# Designing a minibinder against a four helix bundle protein

The target is a four helix bundle protein from Bacteroidota.

Target sequence: MHQFSFERLNVWQRGRELCKVIYQISKSFPADERFGATQQIRRAALSITCNLAEGSSRHKAAEKARFTEIAYGSLMEVLNLLIMGVDLEFIEEKTLAETRPLIEEISNKLNKLRETQLKNAE

Starting binder sequence: HKRNKAEIDEVVKQARLDVLDVLQVNEPDAPEEDKQAFVEELMERVRRLAEENADEPDEKLQAKVLALIDEALAKFRAEQAEKRRRQ

Nothing here is measured in a laboratory: all structures and binding effects are computational predictions.

## Binder helix 1 near target His59 and Lys64

Each design is compared with the parent, the best binder so far, initially the starting sequence. Binder Leu17 rests against target Lys64 and Asn120. What does L17F do?

Result: The design is predicted to bind much more weakly, and no reliable bound arrangement emerges. The rigid aromatic ring may be too bulky for the space leucine fills.

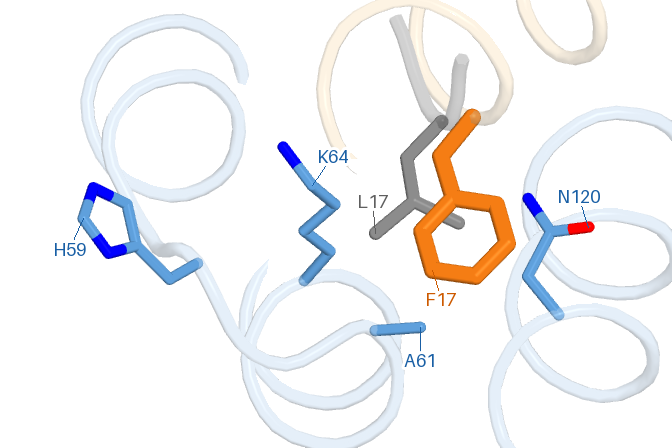
L17F with target His59, Ala61, Lys64 and Asn120; in all close-ups the old side chain is gray, the new one orange and target residues blue. Each close-up shows one of several predicted models, with close polar atoms joined by dashes; some don't hold up in repeat predictions, and the text doesn't count them.

Binder Gln14 lies against target His59 and hydrogen-bonds to its backbone. How does Q14T fare?

Result: The swap is predicted to be neutral and is not kept. The shorter threonine loses the hydrogen bond and only grazes His59, suggesting that the bond contributes little.

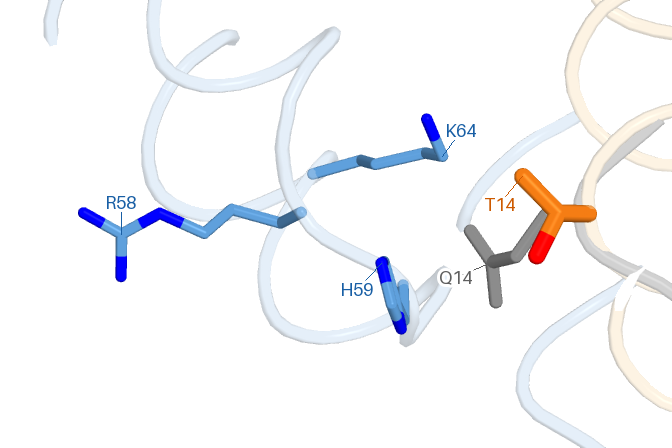
Q14T with target Arg58, His59 and Lys64.

L17I puts an isomer in place of the binder leucine that touches target Lys64 and Asn120. What follows?

Result: Predicted binding is far weaker, and the binder's placement becomes uncertain. Isoleucine is just as large and greasy but branches nearer the backbone, so shape probably matters here.

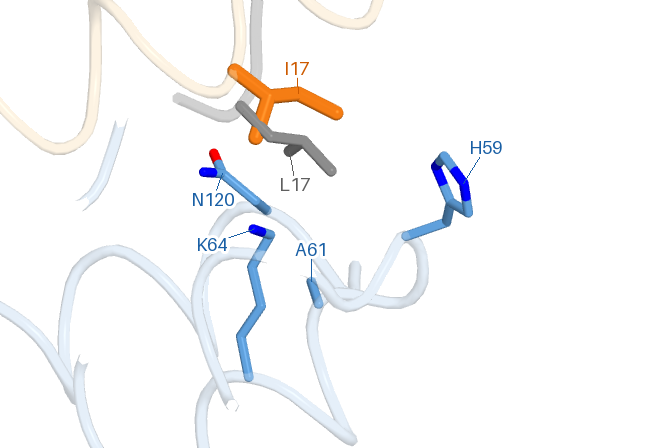
L17I with target His59, Ala61, Lys64 and Asn120.

What if Q14W replaces the binder glutamine, hydrogen-bonded to target His59, with a large ring?

Result: Predicted binding is about the same, and the parent stays. Trp14 leans on His59 without the hydrogen bond, while binder Asp21 gains one to target Gln117. Position 14 seems to accept both small and large side chains.

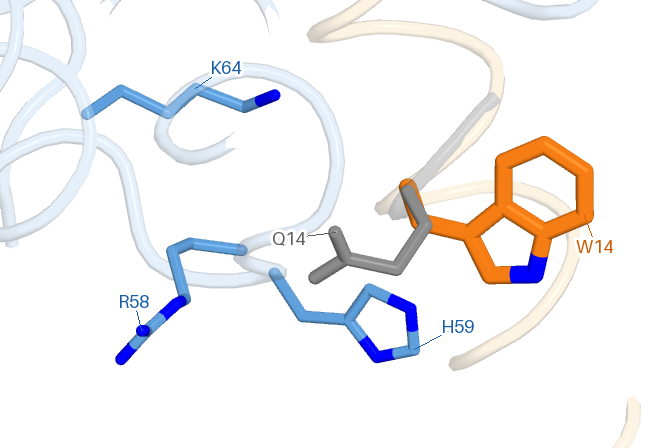
Q14W with target Arg58, His59 and Lys64.

L17E puts a negative charge where binder Leu17 meets target Lys64 and Asn120. How does the interface respond?

Result: The design is predicted to bind more weakly. Glu17 touches Asn120 but forms no salt bridge with Lys64. Binder Gln14 loses its packing with target His59, though binder Asp21 gains a hydrogen bond to Asn120. Flexible glutamate may fit where phenylalanine and isoleucine cannot, yet lack leucine's nonpolar surface.

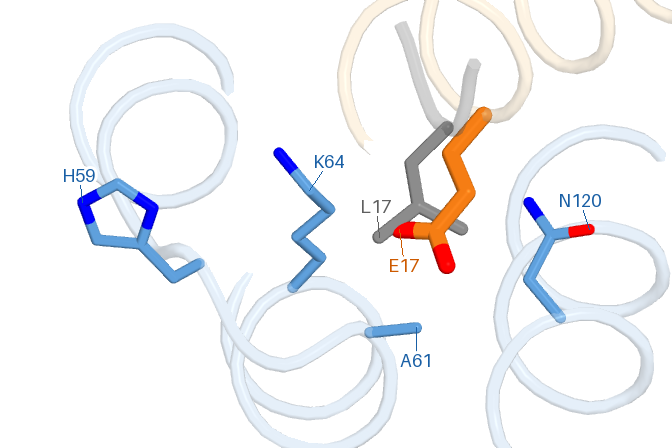
L17E with target His59, Ala61, Lys64 and Asn120.

## Binder helix 1 opposite target Leu113

Binder Asp21 sits against target Leu113. What comes of trimming it with D21A?

Result: The design is predicted to bind more tightly and becomes the parent. Ala21 only brushes target Leu9, Leu113 and Thr116, and binder Asn26 loses a hydrogen bond to the side chain of target Asn10. The gain may come from no longer stripping water from a charge beside leucines, and from alanine's preference for helices.

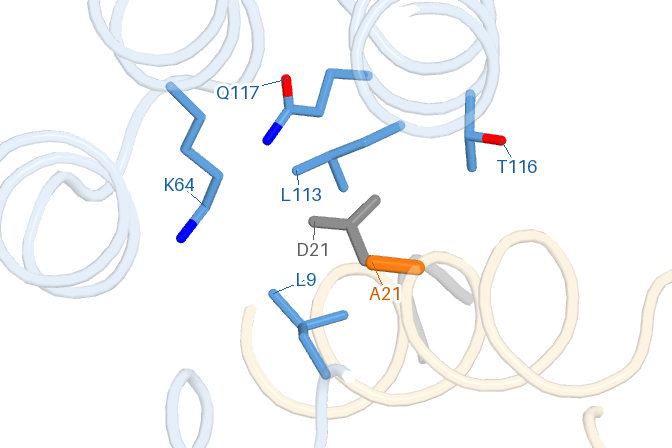
D21A with target Leu9, Lys64, Leu113, Thr116 and Gln117.

Binder Val25 nestles among target Val11, Lys109 and Leu113. What is the effect of V25E?

Result: The swap is predicted to be strongly deleterious, leaving no dependable model of the complex. Burying a carboxylate against Val11 and Leu113 probably costs more than the nearby lysine can repay.

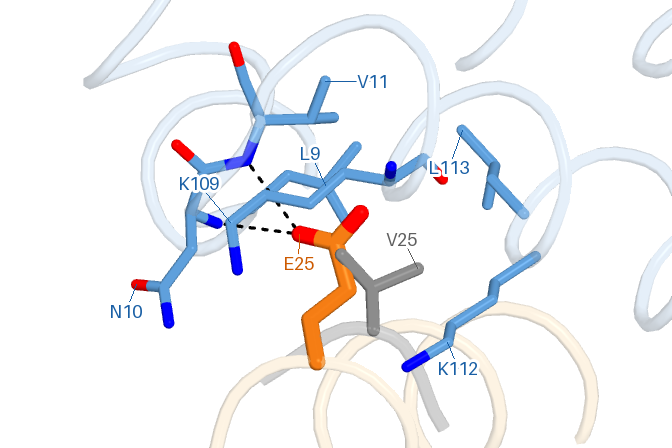
V25E with target Leu9, Asn10, Val11, Lys109, Lys112 and Leu113.

## Binder helix 3 and the target's N-terminus

Binder Leu66 touches target His2, and its backbone hydrogen-bonds to target Arg8. How does L66D compare?

Result: Tighter binding is predicted, so L66D joins D21A in the parent. Asp66 keeps the His2 contact and trades the backbone hydrogen bond for a salt bridge with Arg8. That arginine already pairs with binder Asp70, and a further negative charge appears to suit it.

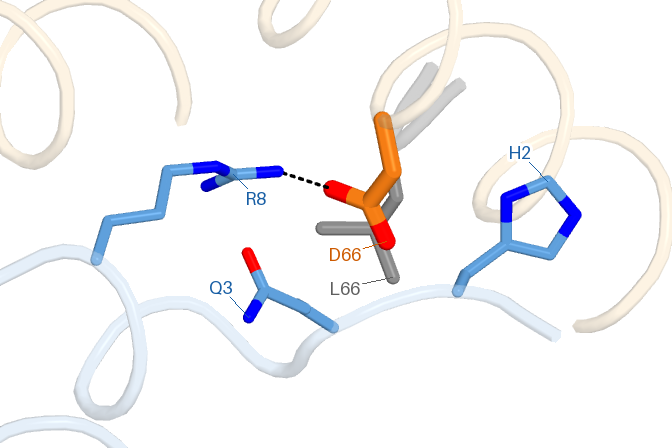
L66D with target His2, Gln3 and Arg8.

Binder Ala63 just reaches target His2. What happens when A63R lengthens it and adds a positive charge?

Result: The swap is predicted to be neutral and is set aside. Arg63 makes no lasting contact with the target, probably because it points into solvent.

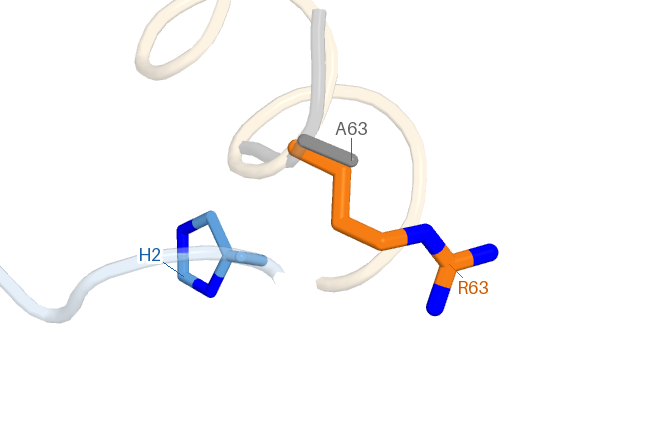
A63R with target His2.

## The C-terminal end of binder helix 1

Binder Asn26 lies against target Asn10 and hydrogen-bonds to the backbone of target Arg8 and Asn10. What does N26A change?

Result: Much weaker binding is predicted, with no trustworthy docking. A methyl group cannot make those hydrogen bonds, which likely hold this end of the helix in place.

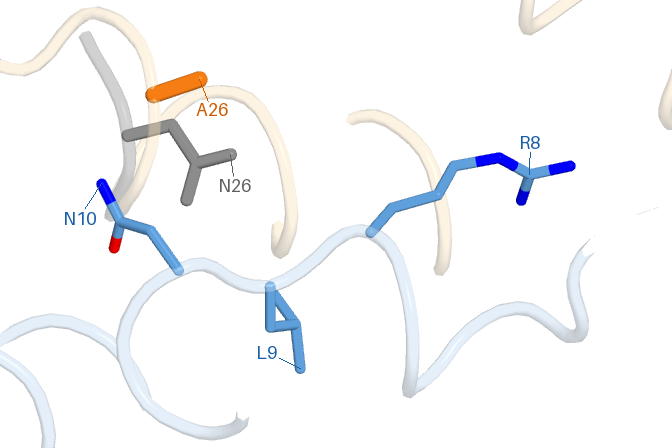
N26A, overlaid on the parent's pose, with target Arg8, Leu9 and Asn10.

Binder Gln24 contacts target Lys112 and Thr116. Where does Q24R lead?

Result: The design is predicted to bind far more weakly. Arg24 ends up close to target Lys119, and repulsion between the positive charges is a likely cause. Binder Leu17 also loses target Lys64, although binder Val25 picks up target Leu9.

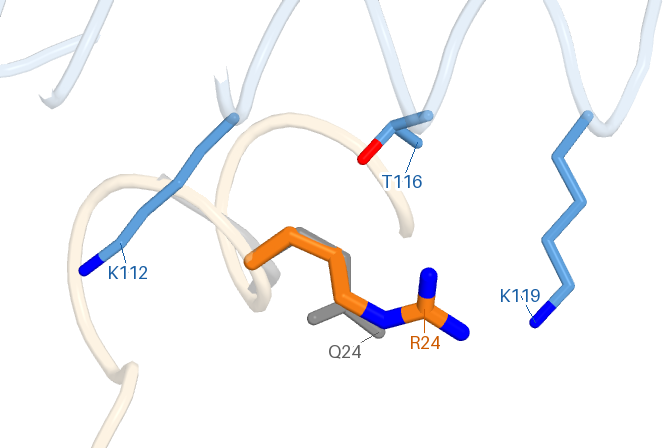
Q24R with target Lys112, Thr116 and Lys119.

N26W brings an indole ring to the binder position that hydrogen-bonds with the backbone of target Arg8 and Asn10. What is the outcome?

Result: The swap is predicted to be highly deleterious, and the binder finds no convincing position. Tryptophan can donate a hydrogen bond, but probably cannot reproduce the compact amide's geometry.

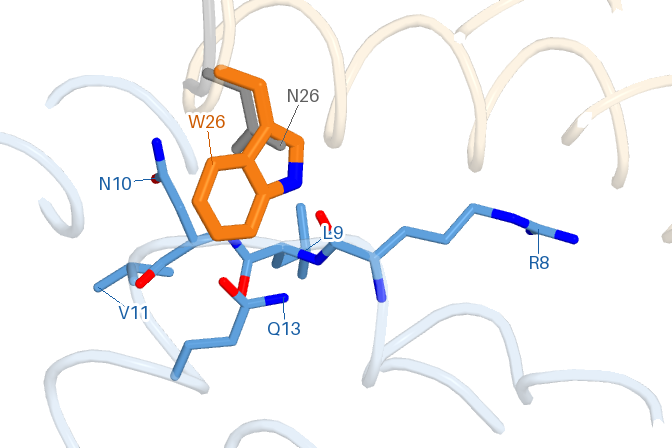
N26W, overlaid on the parent's pose, with target Arg8, Leu9, Asn10, Val11 and Gln13.

## Around target residues 2 to 11

Binder Leu73 makes only glancing contact with target Arg8. How does the polar swap L73Q perform?

Result: The design is predicted to bind more weakly. Gln73 still only skims Arg8, while binder Asp18 gains a salt bridge with target Lys64 and binder Val22 gains contact with target Leu9. These contacts do not explain the loss; leucine may help support the binder's own fold.

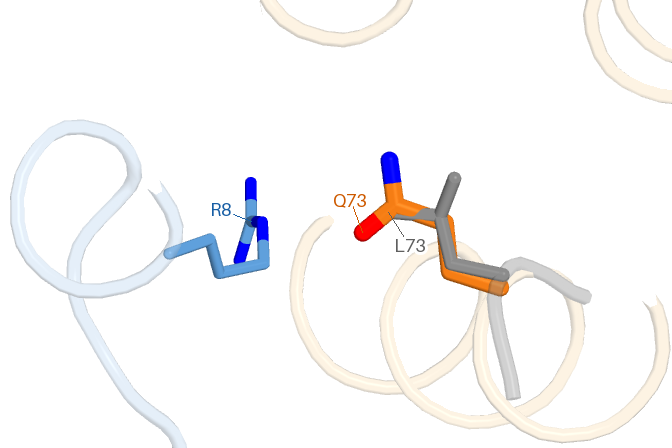
L73Q with target Arg8.

What about A63V, which modestly enlarges the binder alanine at the fringe of target His2?

Result: Predicted binding is essentially unchanged, so Ala63 stays. Val63 settles against His2, and the backbone of binder Asp66 gains a hydrogen bond to target Arg8. As with arginine here, the outcome suggests a peripheral position with little influence.

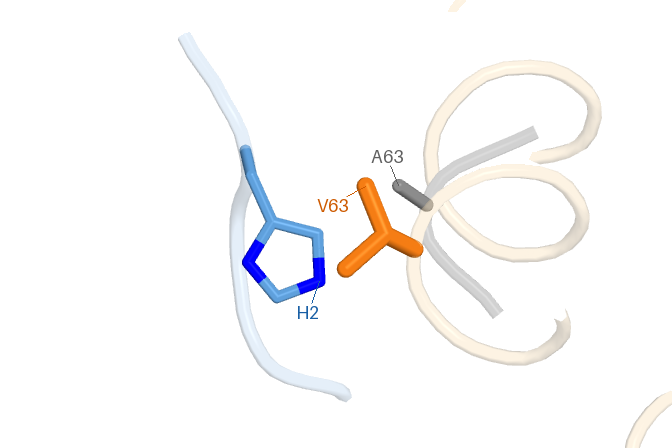
A63V with target His2.

Binder Ile69 presses against target Arg8. What does I69K bring?

Result: Weaker binding is predicted. Lys69 holds no stable target contact, and binder Leu17 loses target Lys64, though the backbone of binder Val25 gains a hydrogen bond to target Lys109. The swap likely removes a nonpolar support for Arg8 while placing a like charge nearby.

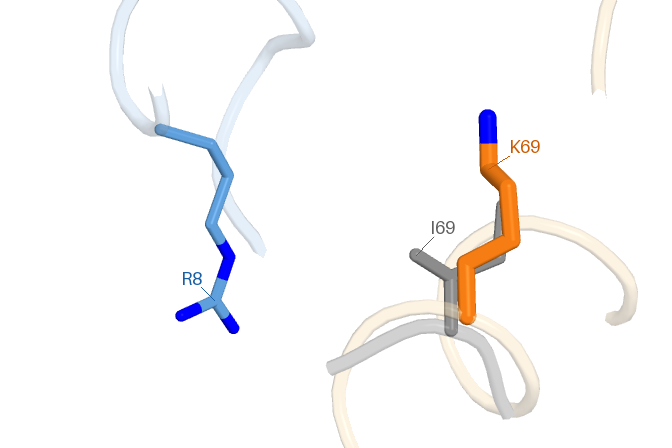
I69K with target Arg8.

V25P places proline where binder Val25 meets target Val11, Lys109 and Leu113. How does that play out?

Result: The design is predicted to bind much more weakly, and its bound position is unresolved. Proline lacks a backbone NH and may distort the helix, so like glutamate it probably spoils valine's snug nonpolar fit.

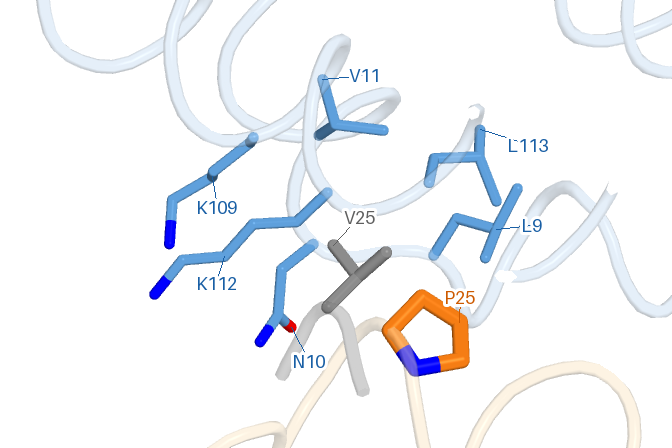
V25P with target Leu9, Asn10, Val11, Lys109, Lys112 and Leu113.

Binder Asp70 forms a salt bridge with target Arg8. What does D70Y make of this site?

Result: The swap is predicted to be deleterious. Tyr70 rests on target Met1 and Gln3 instead, and binder Leu17 loses target Lys64. Contact with the target's possibly mobile tail seems a poor substitute for the charge pair.

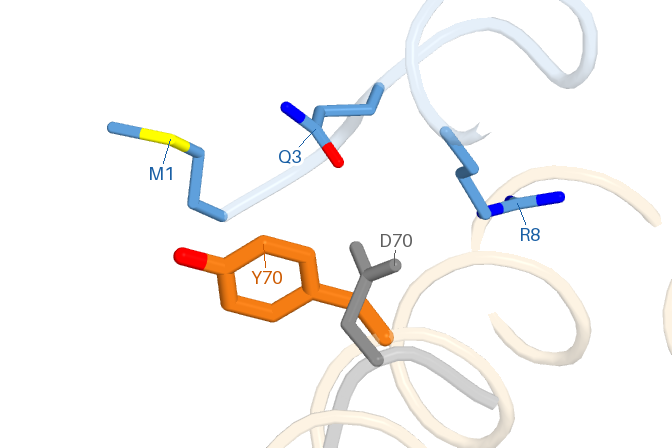
D70Y with target Met1, Gln3 and Arg8.

N26D turns the binder amide that hydrogen-bonds to the backbone of target Arg8 and Asn10 into a similarly shaped carboxylate. How does it fare?

Result: Predicted binding is much weaker. Asp26 keeps its contact and backbone hydrogen bond with Asn10 but loses the bond to Arg8. Binder Gln24 also loses target Lys112, and binder Val25 loses target Val11. Aspartate's side chain can accept hydrogen bonds but not donate them, which suggests that this site needs both abilities.

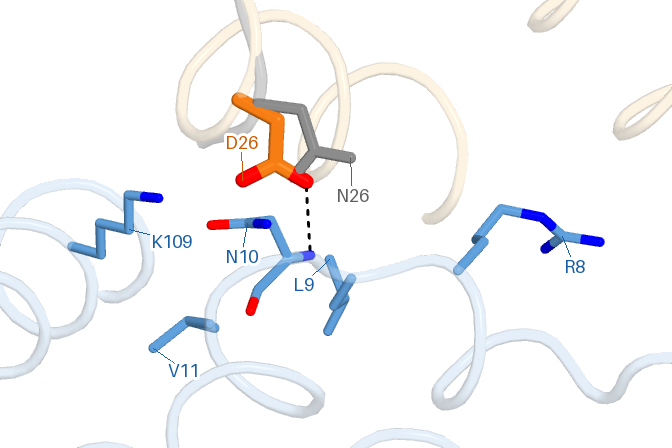
N26D with target Arg8, Leu9, Asn10, Val11 and Lys109.

And what if N26Y offers the backbone of target Arg8 and Asn10 a phenol in place of the binder's asparagine?

Result: The design is predicted to bind far more weakly, with no credible bound structure. Tyrosine's hydroxyl can donate and accept, but it sits beyond a bulky ring, probably too far out to replace the amide.

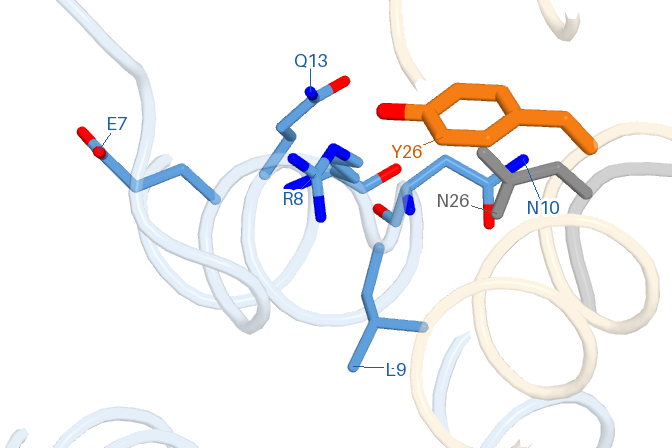
N26Y, overlaid on the parent's pose, with target Glu7, Arg8, Leu9, Asn10 and Gln13.

## The complex as a whole

The best design is D21A+L66D. It is predicted to bind much more tightly than the starting binder, and its interface is modelled with confidence.

Final binder sequence: HKRNKAEIDEVVKQARLDVLAVLQVNEPDAPEEDKQAFVEELMERVRRLAEENADEPDEKLQAKVDALIDEALAKFRAEQAEKRRRQ

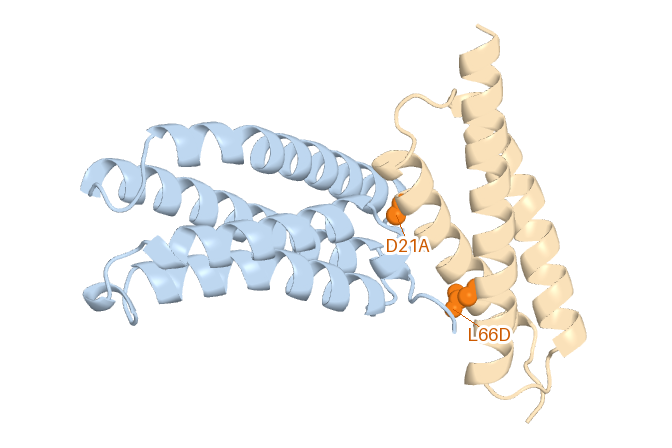
The final complex, with the target pale blue, the binder pale orange and the side chains that differ from the start as orange spheres.

## What this target wants from a binder

On binder helix 1, the predictions favor Leu17, Val25 and Asn26, where every swap tried lowers predicted binding. Position 17 suits leucine's particular shape, which fits against target Ala61, Lys64 and Asn120. Position 25 suits a compact, nonpolar side chain among target Val11, Lys109 and Leu113. Position 26 calls for asparagine's short amide to bond with the backbone of target Arg8 and Asn10. Nearby, small uncharged alanine is favored over aspartate at 21, and glutamine over arginine at 24.

On binder helix 3, the predictions favor surrounding target Arg8 with negative charges at 66 and 70 and nonpolar isoleucine at 69. Leucine is also preferred to glutamine at 73, for less clear reasons. Binder positions 14 and 63 tolerate the swaps tried but gain nothing from them.

The predictions argue against positive charge at binder positions 24 and 69, acidic side chains at 17, 21, 25 and 26, aromatic rings at 17, 26 and 70, isoleucine at 17, proline at 25 and alanine at 26.